User: Which surface of this DUF982 domain-containing protein, from the Rhizobium/Agrobacterium group, does the minibinder cover?

Target: MPFQSRYRPLVDSSWGNWDKPINLRLGRSSTHVVHSPQEALKLMSSEWPGERGDSYHQARRACLAFLKRQASPAQVRRAFLVAAAETGLLH

Starting binder: MSEEEKAELFFELVASVIEGMSEEQAEELIRELADVDDDDRKILLRVLEKEGKEYGEEFYDLMKKYLEQ

The two are predicted to dock like this:
């Protein structure tokens, strides 16, 4: 009976990682280090502490575009930084 | 990178992102990501049927639902 191996484990992949990760403070004792668009998207979907205004939605759209291979990691990083700055999460 | 490998990477990334999300949040995200053109849709459905359940039954069901729309 043949066994099927995994194609691409995401745990080992640096695919999409930024050269310099982004450090966020999400609350009094909640600090996160974000390495990539997919990590940014996960954080934005589950833990975003501020208002979800225009910059938030633009960053989220960039993350979605990245997953569809329609945006580069750098494009997402720029949009994500704007959203994080406007929400007061950068330290 | 082949079209099949691109589809597999897409599924792996989406599955990683939705891990730990509520079903409602995961469904909304999958719905938005499954909004693709017909050529991509055909490739994604082919790969999903071939190996999509490796990412979990709920992932498979949601992805199939929105890719088939």
């Amino acid at each position: 009976m043949p066994f099927q191996s995994r194609y691409r484990p995401l745990v080992d992949s640096s695919w999409g990682n930024w050269d310099k990760p982004i450090n966020l403070r999400l609350g009094r004792s909640s600090t996160h280090v974000v390495h990539s668009p997919q990590e940014a998207l996960k954080l934005m979907s589950s833990e975003w502490p501020g208002e979800r205004g225009d910059s938030y939605h633009q960053a989220r759209r960039a993350c979605l575009a990245f997953l569809k291979r329609q945006a580069s990691p750098a494009q997402v990083r720029r949009a994500f930084l704007v959203a994080a700055a406007e929400t007061g999460l950068l330290h | 990178m082949s079209e099949e490998e691109k589809a597999e990477l897409f599924f792996e990334l989406v599955a990683s992102v939705i891990e730990g999300m509520s079903e409602e949040q995961a469904e909304e995200l999958i719905r938005e990501l499954a909004d693709v053109d017909d050529d991509d849709r055909k490739i994604l459905l082919r790969v999903l049927e071939k190996e999509g359940k490796e990412y979990g039954e709920e992932f498979y069901d949601l992805m199939k639902k929105y890719l088939e729309q």

Advisor: Its first two helices cover a hydrophobic patch formed by target Trp15, Leu41, Leu64 and Leu67, bordered by positively charged Lys42, Arg60, Lys68 and Arg69. All structures and outcomes here are computed, with no experiment to confirm them. Each trial alters the working design, the best binder so far.

User: Trial 1 is p.Glu19Asp, at a loop residue with a backbone hydrogen bond to target Lys42. What happens?

Advisor: It is predicted to be harmless, but is not kept. The bond survives, plausibly because side-chain length matters little to it.

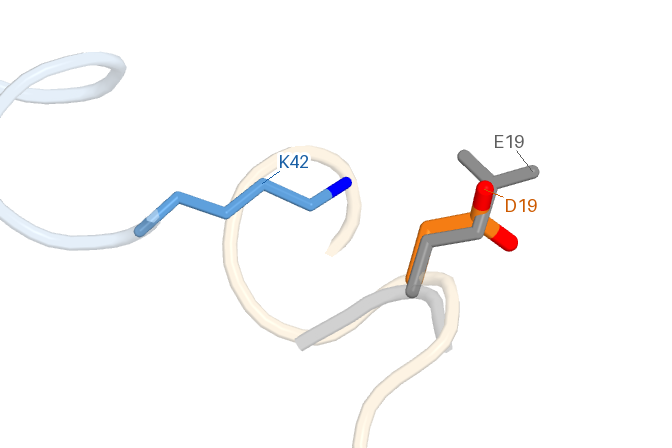
Swap p.Glu19Asp beside target Lys42, with the old side chain gray, the new orange and target residues blue. Only one of the repeated predictions is pictured each time, with dashes for its possible hydrogen bonds; the text counts only contacts that most of the models share.

User: Trial 2 pairs p.Leu13Phe with p.Val17Ala. The leucine touches target Trp15, Gln38 and Leu67, the valine target Gln38, Leu41 and Lys42.

Advisor: Predicted affinity falls sharply, and no reliable pose emerges. Phenylalanine may crowd the patch, or alanine may leave a cavity.

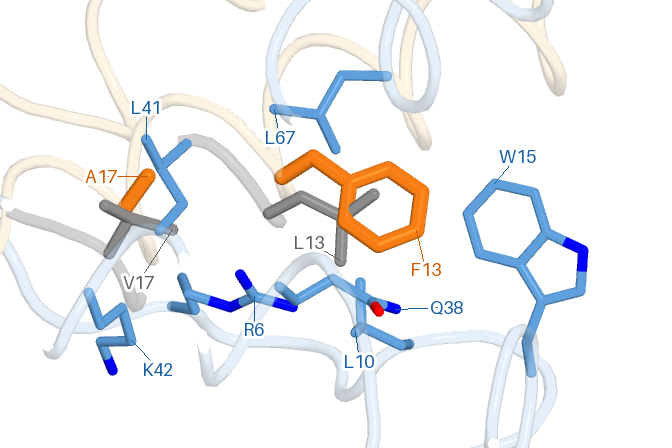
Swaps p.Leu13Phe and p.Val17Ala among target Trp15, Gln38, Leu41, Lys42 and Leu67.

User: Trial 3 combines p.Glu4Ser, p.Glu5Thr and p.Leu9Phe. Only the leucine has a steady partner, target Trp15.

Advisor: This ranks lower. Phenylalanine lies against target Leu10 and Val11 instead, so losing the tryptophan contact may be the cost, though no swap is isolated.

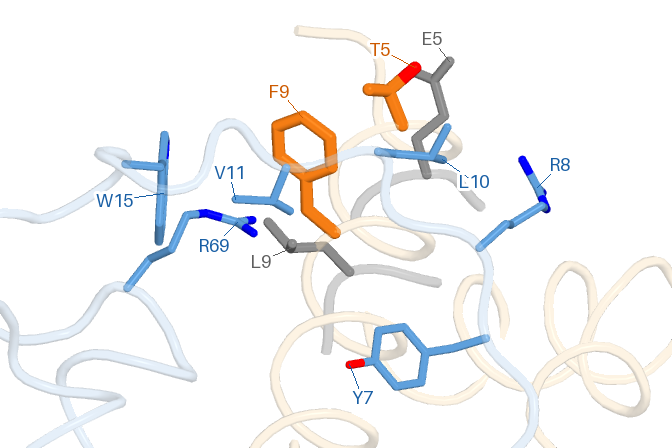
Swaps p.Leu9Phe and p.Glu5Thr near target Leu10, Val11 and Trp15.

User: What about trial 4, p.Glu3Asp, where the glutamate has no stable target contact?

Advisor: The rank holds, and the working design stays. Aspartate keeps the charge and finds no partner either.

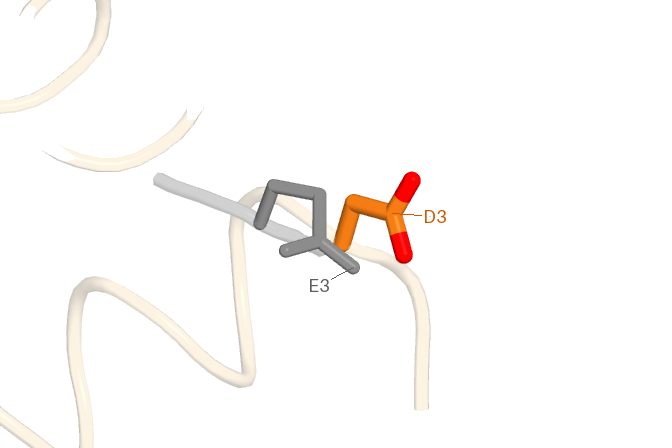
Swap p.Glu3Asp, with no target residue near enough to draw.

User: Trial 5 is p.Leu13Gln, returning to the leucine against target Trp15, Gln38 and Leu67.

Advisor: Predicted affinity is about level, so leucine stays. Glutamine still touches target Leu67 and hydrogen-bonds to Arg69, perhaps offsetting the lost packing.

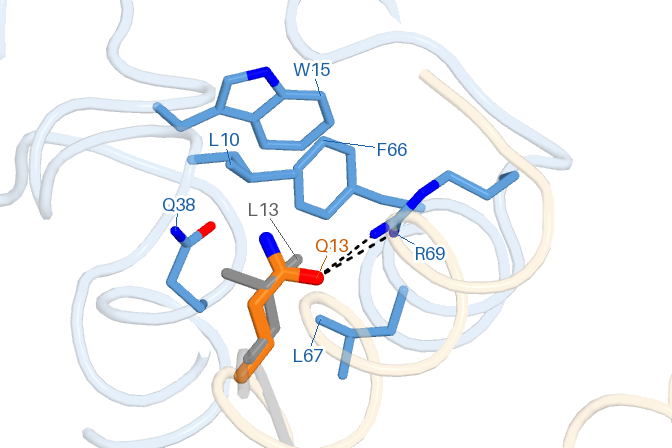
Swap p.Leu13Gln among target Trp15, Gln38, Leu67 and Arg69.

User: Trial 6, p.Glu4Arg, reverses a charge that has no lasting target contact.

Advisor: It is predicted to be harmless and is not adopted. Arginine also goes unpaired, which probably explains the indifference.

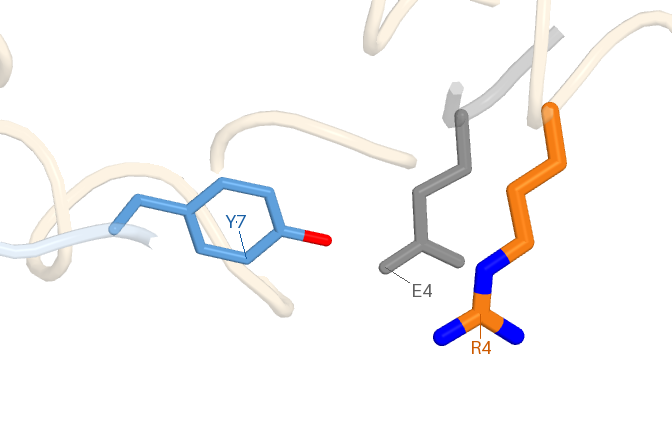
Swap p.Glu4Arg near target Tyr7.

User: Trial 7 joins p.Lys6Asp and p.Leu13Val. The lysine rests against like-charged target Arg69, the leucine against target Trp15, Gln38 and Leu67.

Advisor: The pair is predicted to weaken binding greatly. Yet aspartate forms a salt bridge with target Arg69 and valine keeps leucine's partners, so the contacts do not explain the drop.

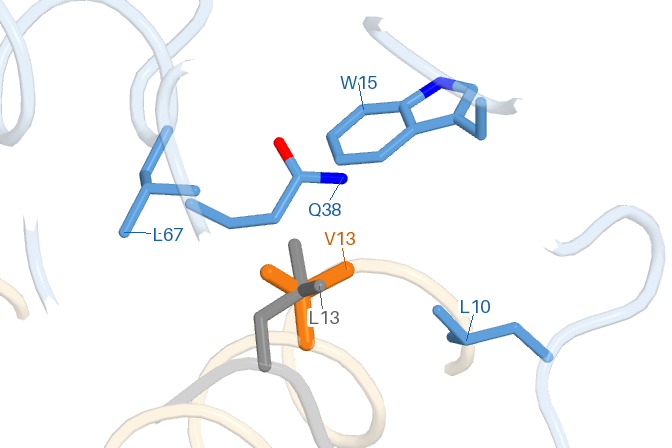
Swap p.Leu13Val among target Leu10, Trp15, Gln38 and Leu67.

User: Trial 8 makes p.Lys6Pro, p.Phe10Ile and p.Glu51Tyr. The old residues touch target Arg69, Leu67 and, faintly, Tyr7, respectively.

Advisor: Predicted affinity falls. Proline only grazes target Arg69, isoleucine meets Lys68 and Arg69 instead of Leu67, and tyrosine finds no steady partner. Lost aromatic packing or proline's strain on the helix could be responsible.

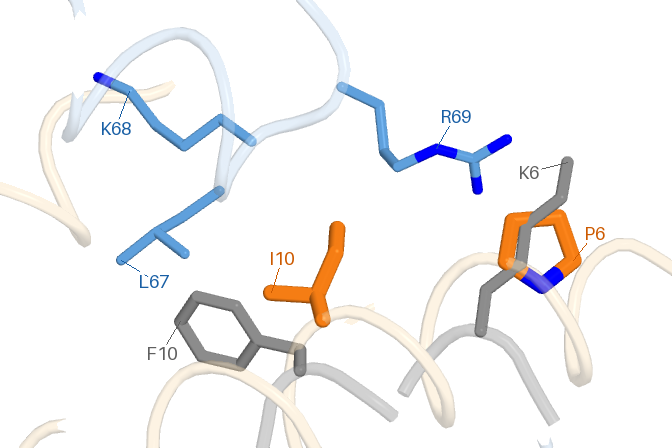
Swaps p.Phe10Ile and p.Lys6Pro beside target Leu67, Lys68 and Arg69.

User: Trial 9 brings p.Glu4Leu, p.Phe10Asn and p.Gln25Lys. The glutamate is free, the phenylalanine touches target Leu67, and the glutamine hydrogen-bonds to target Ser45's backbone.

Advisor: The set is predicted to be harmful. The pose shifts, with asparagine bonding backbone to backbone with target Leu67 and touching Arg69, while lysine approaches target Arg52. Charge repulsion and the missing ring may both contribute.

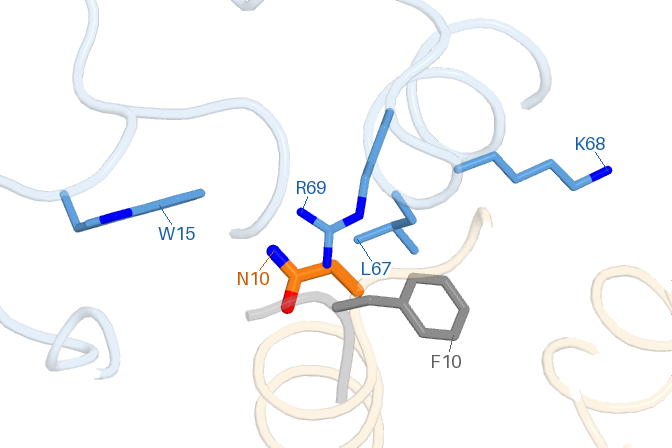
Swap p.Phe10Asn near target Trp15, Leu67, Lys68 and Arg69.

User: Trial 10 is p.Leu33Trp, where the second helix meets target Leu64, Leu67 and Lys68.

Advisor: This design is predicted to bind far more weakly. Tryptophan gains a backbone hydrogen bond to target Lys68 but loses Leu64, suggesting it is too bulky to settle there.

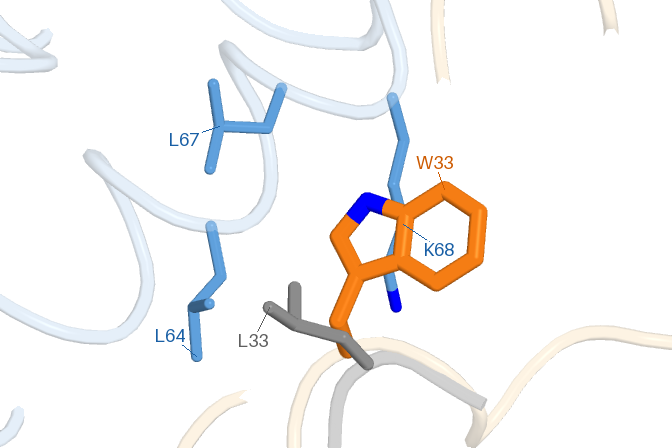
Swap p.Leu33Trp beside target Leu64, Leu67 and Lys68.

User: And trial 11, p.Lys6Trp, at the lysine against target Arg69?

Advisor: It ranks higher and becomes the working design. Tryptophan lies against target Lys68 and Arg69, and binder Glu3 gains a salt bridge to that arginine. A broad, neutral ring probably relieves repulsion while covering those long side chains.

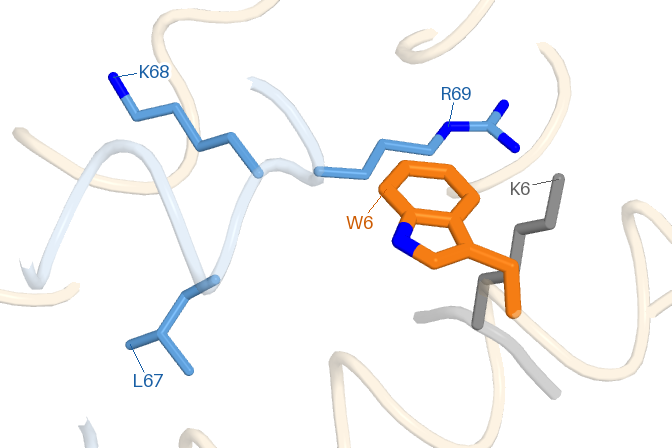
Swap p.Lys6Trp beside target Leu67, Lys68 and Arg69.

User: Trial 12 pairs p.Met21Leu with p.Glu32Phe. The methionine bonds backbone to backbone with target Phe3. The glutamate has a salt bridge to target Arg60 and also contacts Leu64 and Lys68.

Advisor: Predicted affinity falls steeply. Leucine keeps the backbone bond and adds target Ser46, while phenylalanine retains target Leu64 and Lys68. The broken Arg60 salt bridge is the likeliest cause.

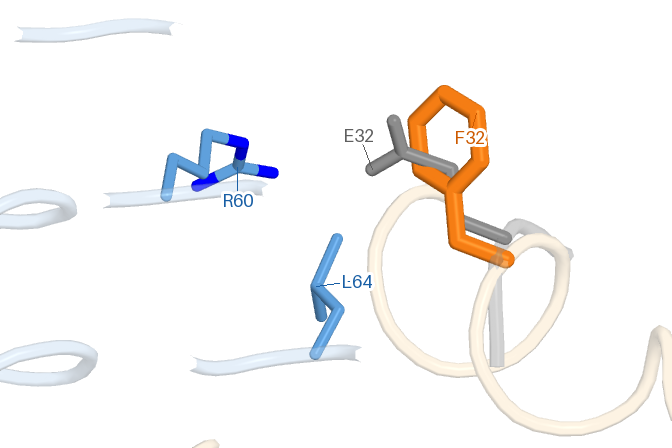
Swap p.Glu32Phe beside target Arg60 and Leu64.

User: Trial 13 combines p.Ile18Val and p.Glu19Asp. The isoleucine touches target Phe3, and the glutamate now hydrogen-bonds to target Ser5's backbone.

Advisor: Together they are predicted to strengthen binding, and both are kept. Those contacts persist, while aspartate adds packing against target Tyr7 and a backbone hydrogen bond to Lys42. Shorter side chains may let the target's N-terminal loop sit closer, although p.Glu19Asp alone is neutral in the starting binder.

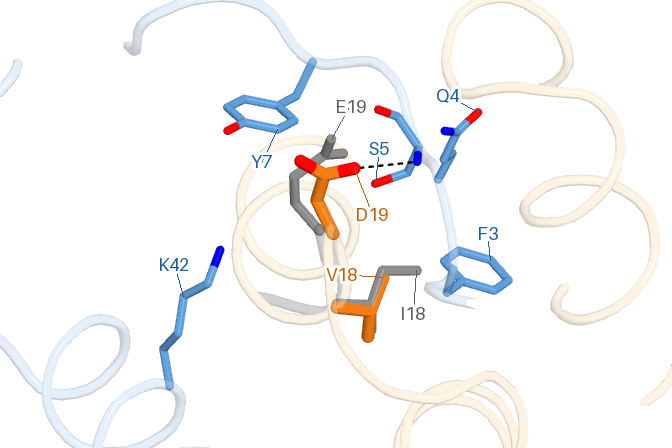
Swaps p.Glu19Asp and p.Ile18Val among target Phe3, Ser5, Tyr7 and Lys42.

User: Trial 14 is p.Ala15Leu. The alanine touches target Tyr7 and has a backbone hydrogen bond to Ser5.

Advisor: It ranks about the same, so alanine stays. Leucine touches target Tyr7, but binder Ser16 and Asp19 stop doing so, apparently an even trade.

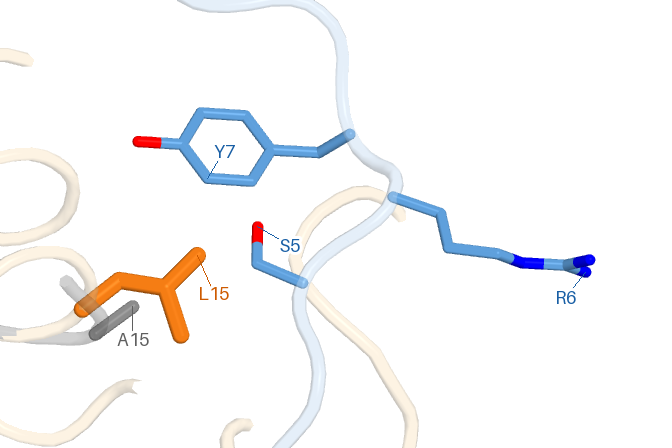
Swap p.Ala15Leu beside target Ser5, Arg6 and Tyr7.

User: Trial 15 makes p.Met21Leu, p.Leu33Ala and p.Tyr55Phe. The methionine and tyrosine pair backbones with target Phe3 and Arg6, respectively, and the old leucine touches target Leu64, Leu67 and Lys68.

Advisor: Predicted affinity rises, and all three enter the working design. Both backbone bonds remain, binder Leu21 nestles against target Ser45 and Ser46, and alanine merely brushes target Leu64 and Lys68. Binder Trp6 also gains a hydrogen bond to target Leu67's backbone. The added packing may help, but no single swap can take the credit.

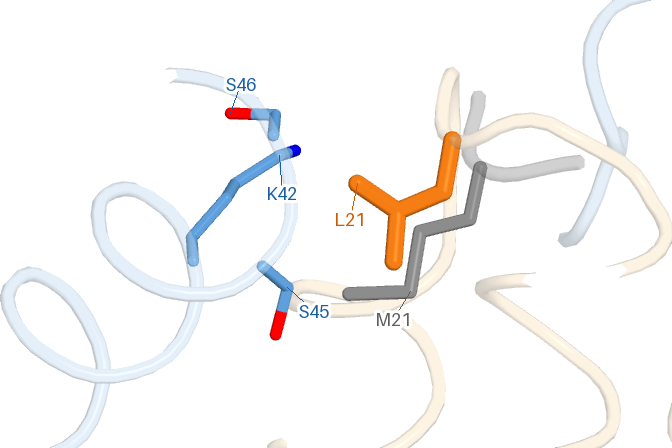
Swap p.Met21Leu beside target Lys42, Ser45 and Ser46.

User: Trial 16 joins p.Phe10Leu and p.Leu29Gln, at residues resting on target Leu67 and Leu41, respectively.

Advisor: The result ranks far lower. The new leucine touches target Leu67 and Lys68, while glutamine leaves target Leu41 to hydrogen-bond with Arg60. Binder Ser16 and Val17 lose contacts too, suggesting a loosened hydrophobic center.

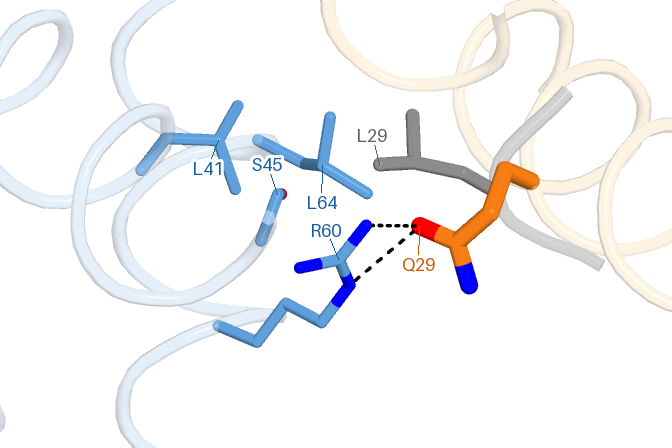
Swap p.Leu29Gln among target Leu41, Ser45, Arg60 and Leu64.

User: Trial 17 pairs p.Trp6Tyr with p.Glu32Leu. The tryptophan engages target Leu67, Lys68 and Arg69, the glutamate target Arg60, Leu64 and Lys68.

Advisor: This is predicted to be very harmful. The binder adopts a different pose, where neither new residue holds a steady contact. Two anchors have probably gone at once.

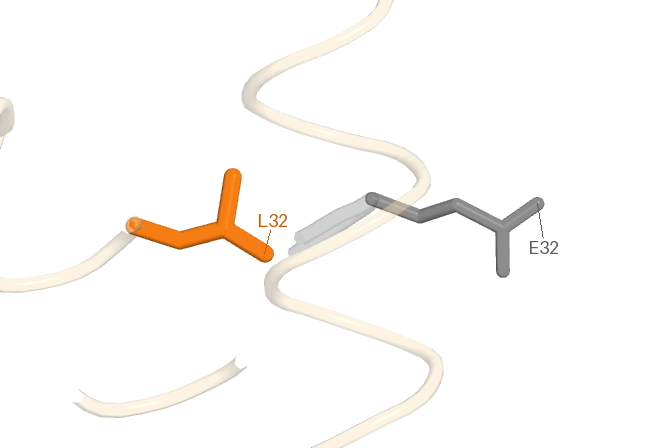
Swap p.Glu32Leu, with the old binder overlaid on the new pose and no target residue near enough to draw.

User: Trial 18 combines p.Glu3Arg and p.Ser22Thr. The glutamate currently lacks a steady partner, and the serine skims target Phe3.

Advisor: Predicted affinity hardly moves, and neither is kept. Arginine just reaches target Arg69 and threonine still skims Phe3, so both seem peripheral.

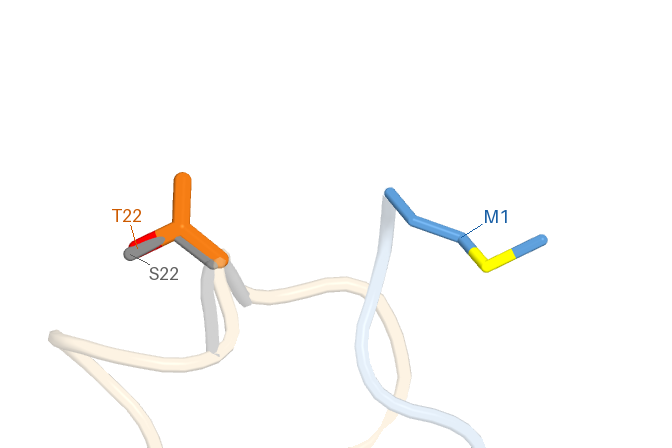
Swap p.Ser22Thr near target Met1.

User: Which design is best overall?

Advisor: The one from trial 15: MSEEEWAELFFELVASVVDGLSEEQAEELIREAADVDDDDRKILLRVLEKEGKEFGEEFYDLMKKYLEQ

It carries p.Lys6Trp, p.Ile18Val, p.Glu19Asp, p.Met21Leu, p.Leu33Ala and p.Tyr55Phe. It ranks far higher than the start, with a confidently predicted interface.

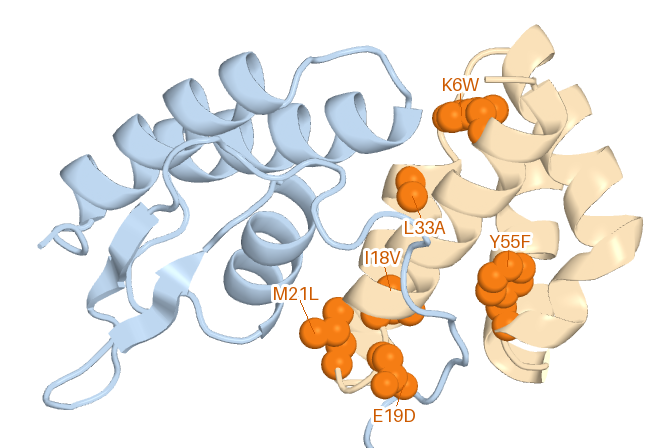
The final complex, with the target pale blue, the binder pale orange and side chains changed from the start as orange spheres.

User: What does this target want from a binder?

Advisor: The predictions favor a hydrophobic center, with binder Leu9 on target Trp15, binder Phe10 and Leu13 on target Leu67, and binder Val17 and Leu29 on target Leu41. Position 13 also tolerates glutamine.

At the positive rim, they favor tryptophan at binder position 6, against target Lys68 and Arg69, and glutamate at 32, paired with target Arg60. Binder Val18, Asp19, Leu21 and Phe55 hold the target's N-terminal loop through packing and backbone hydrogen bonds.

They disfavor tryptophan at binder position 33, where alanine is accommodated. On evidence from combined swaps only, they also argue against removing binder Phe10's ring or Glu32's charge, shrinking Val17, or making Leu29 polar.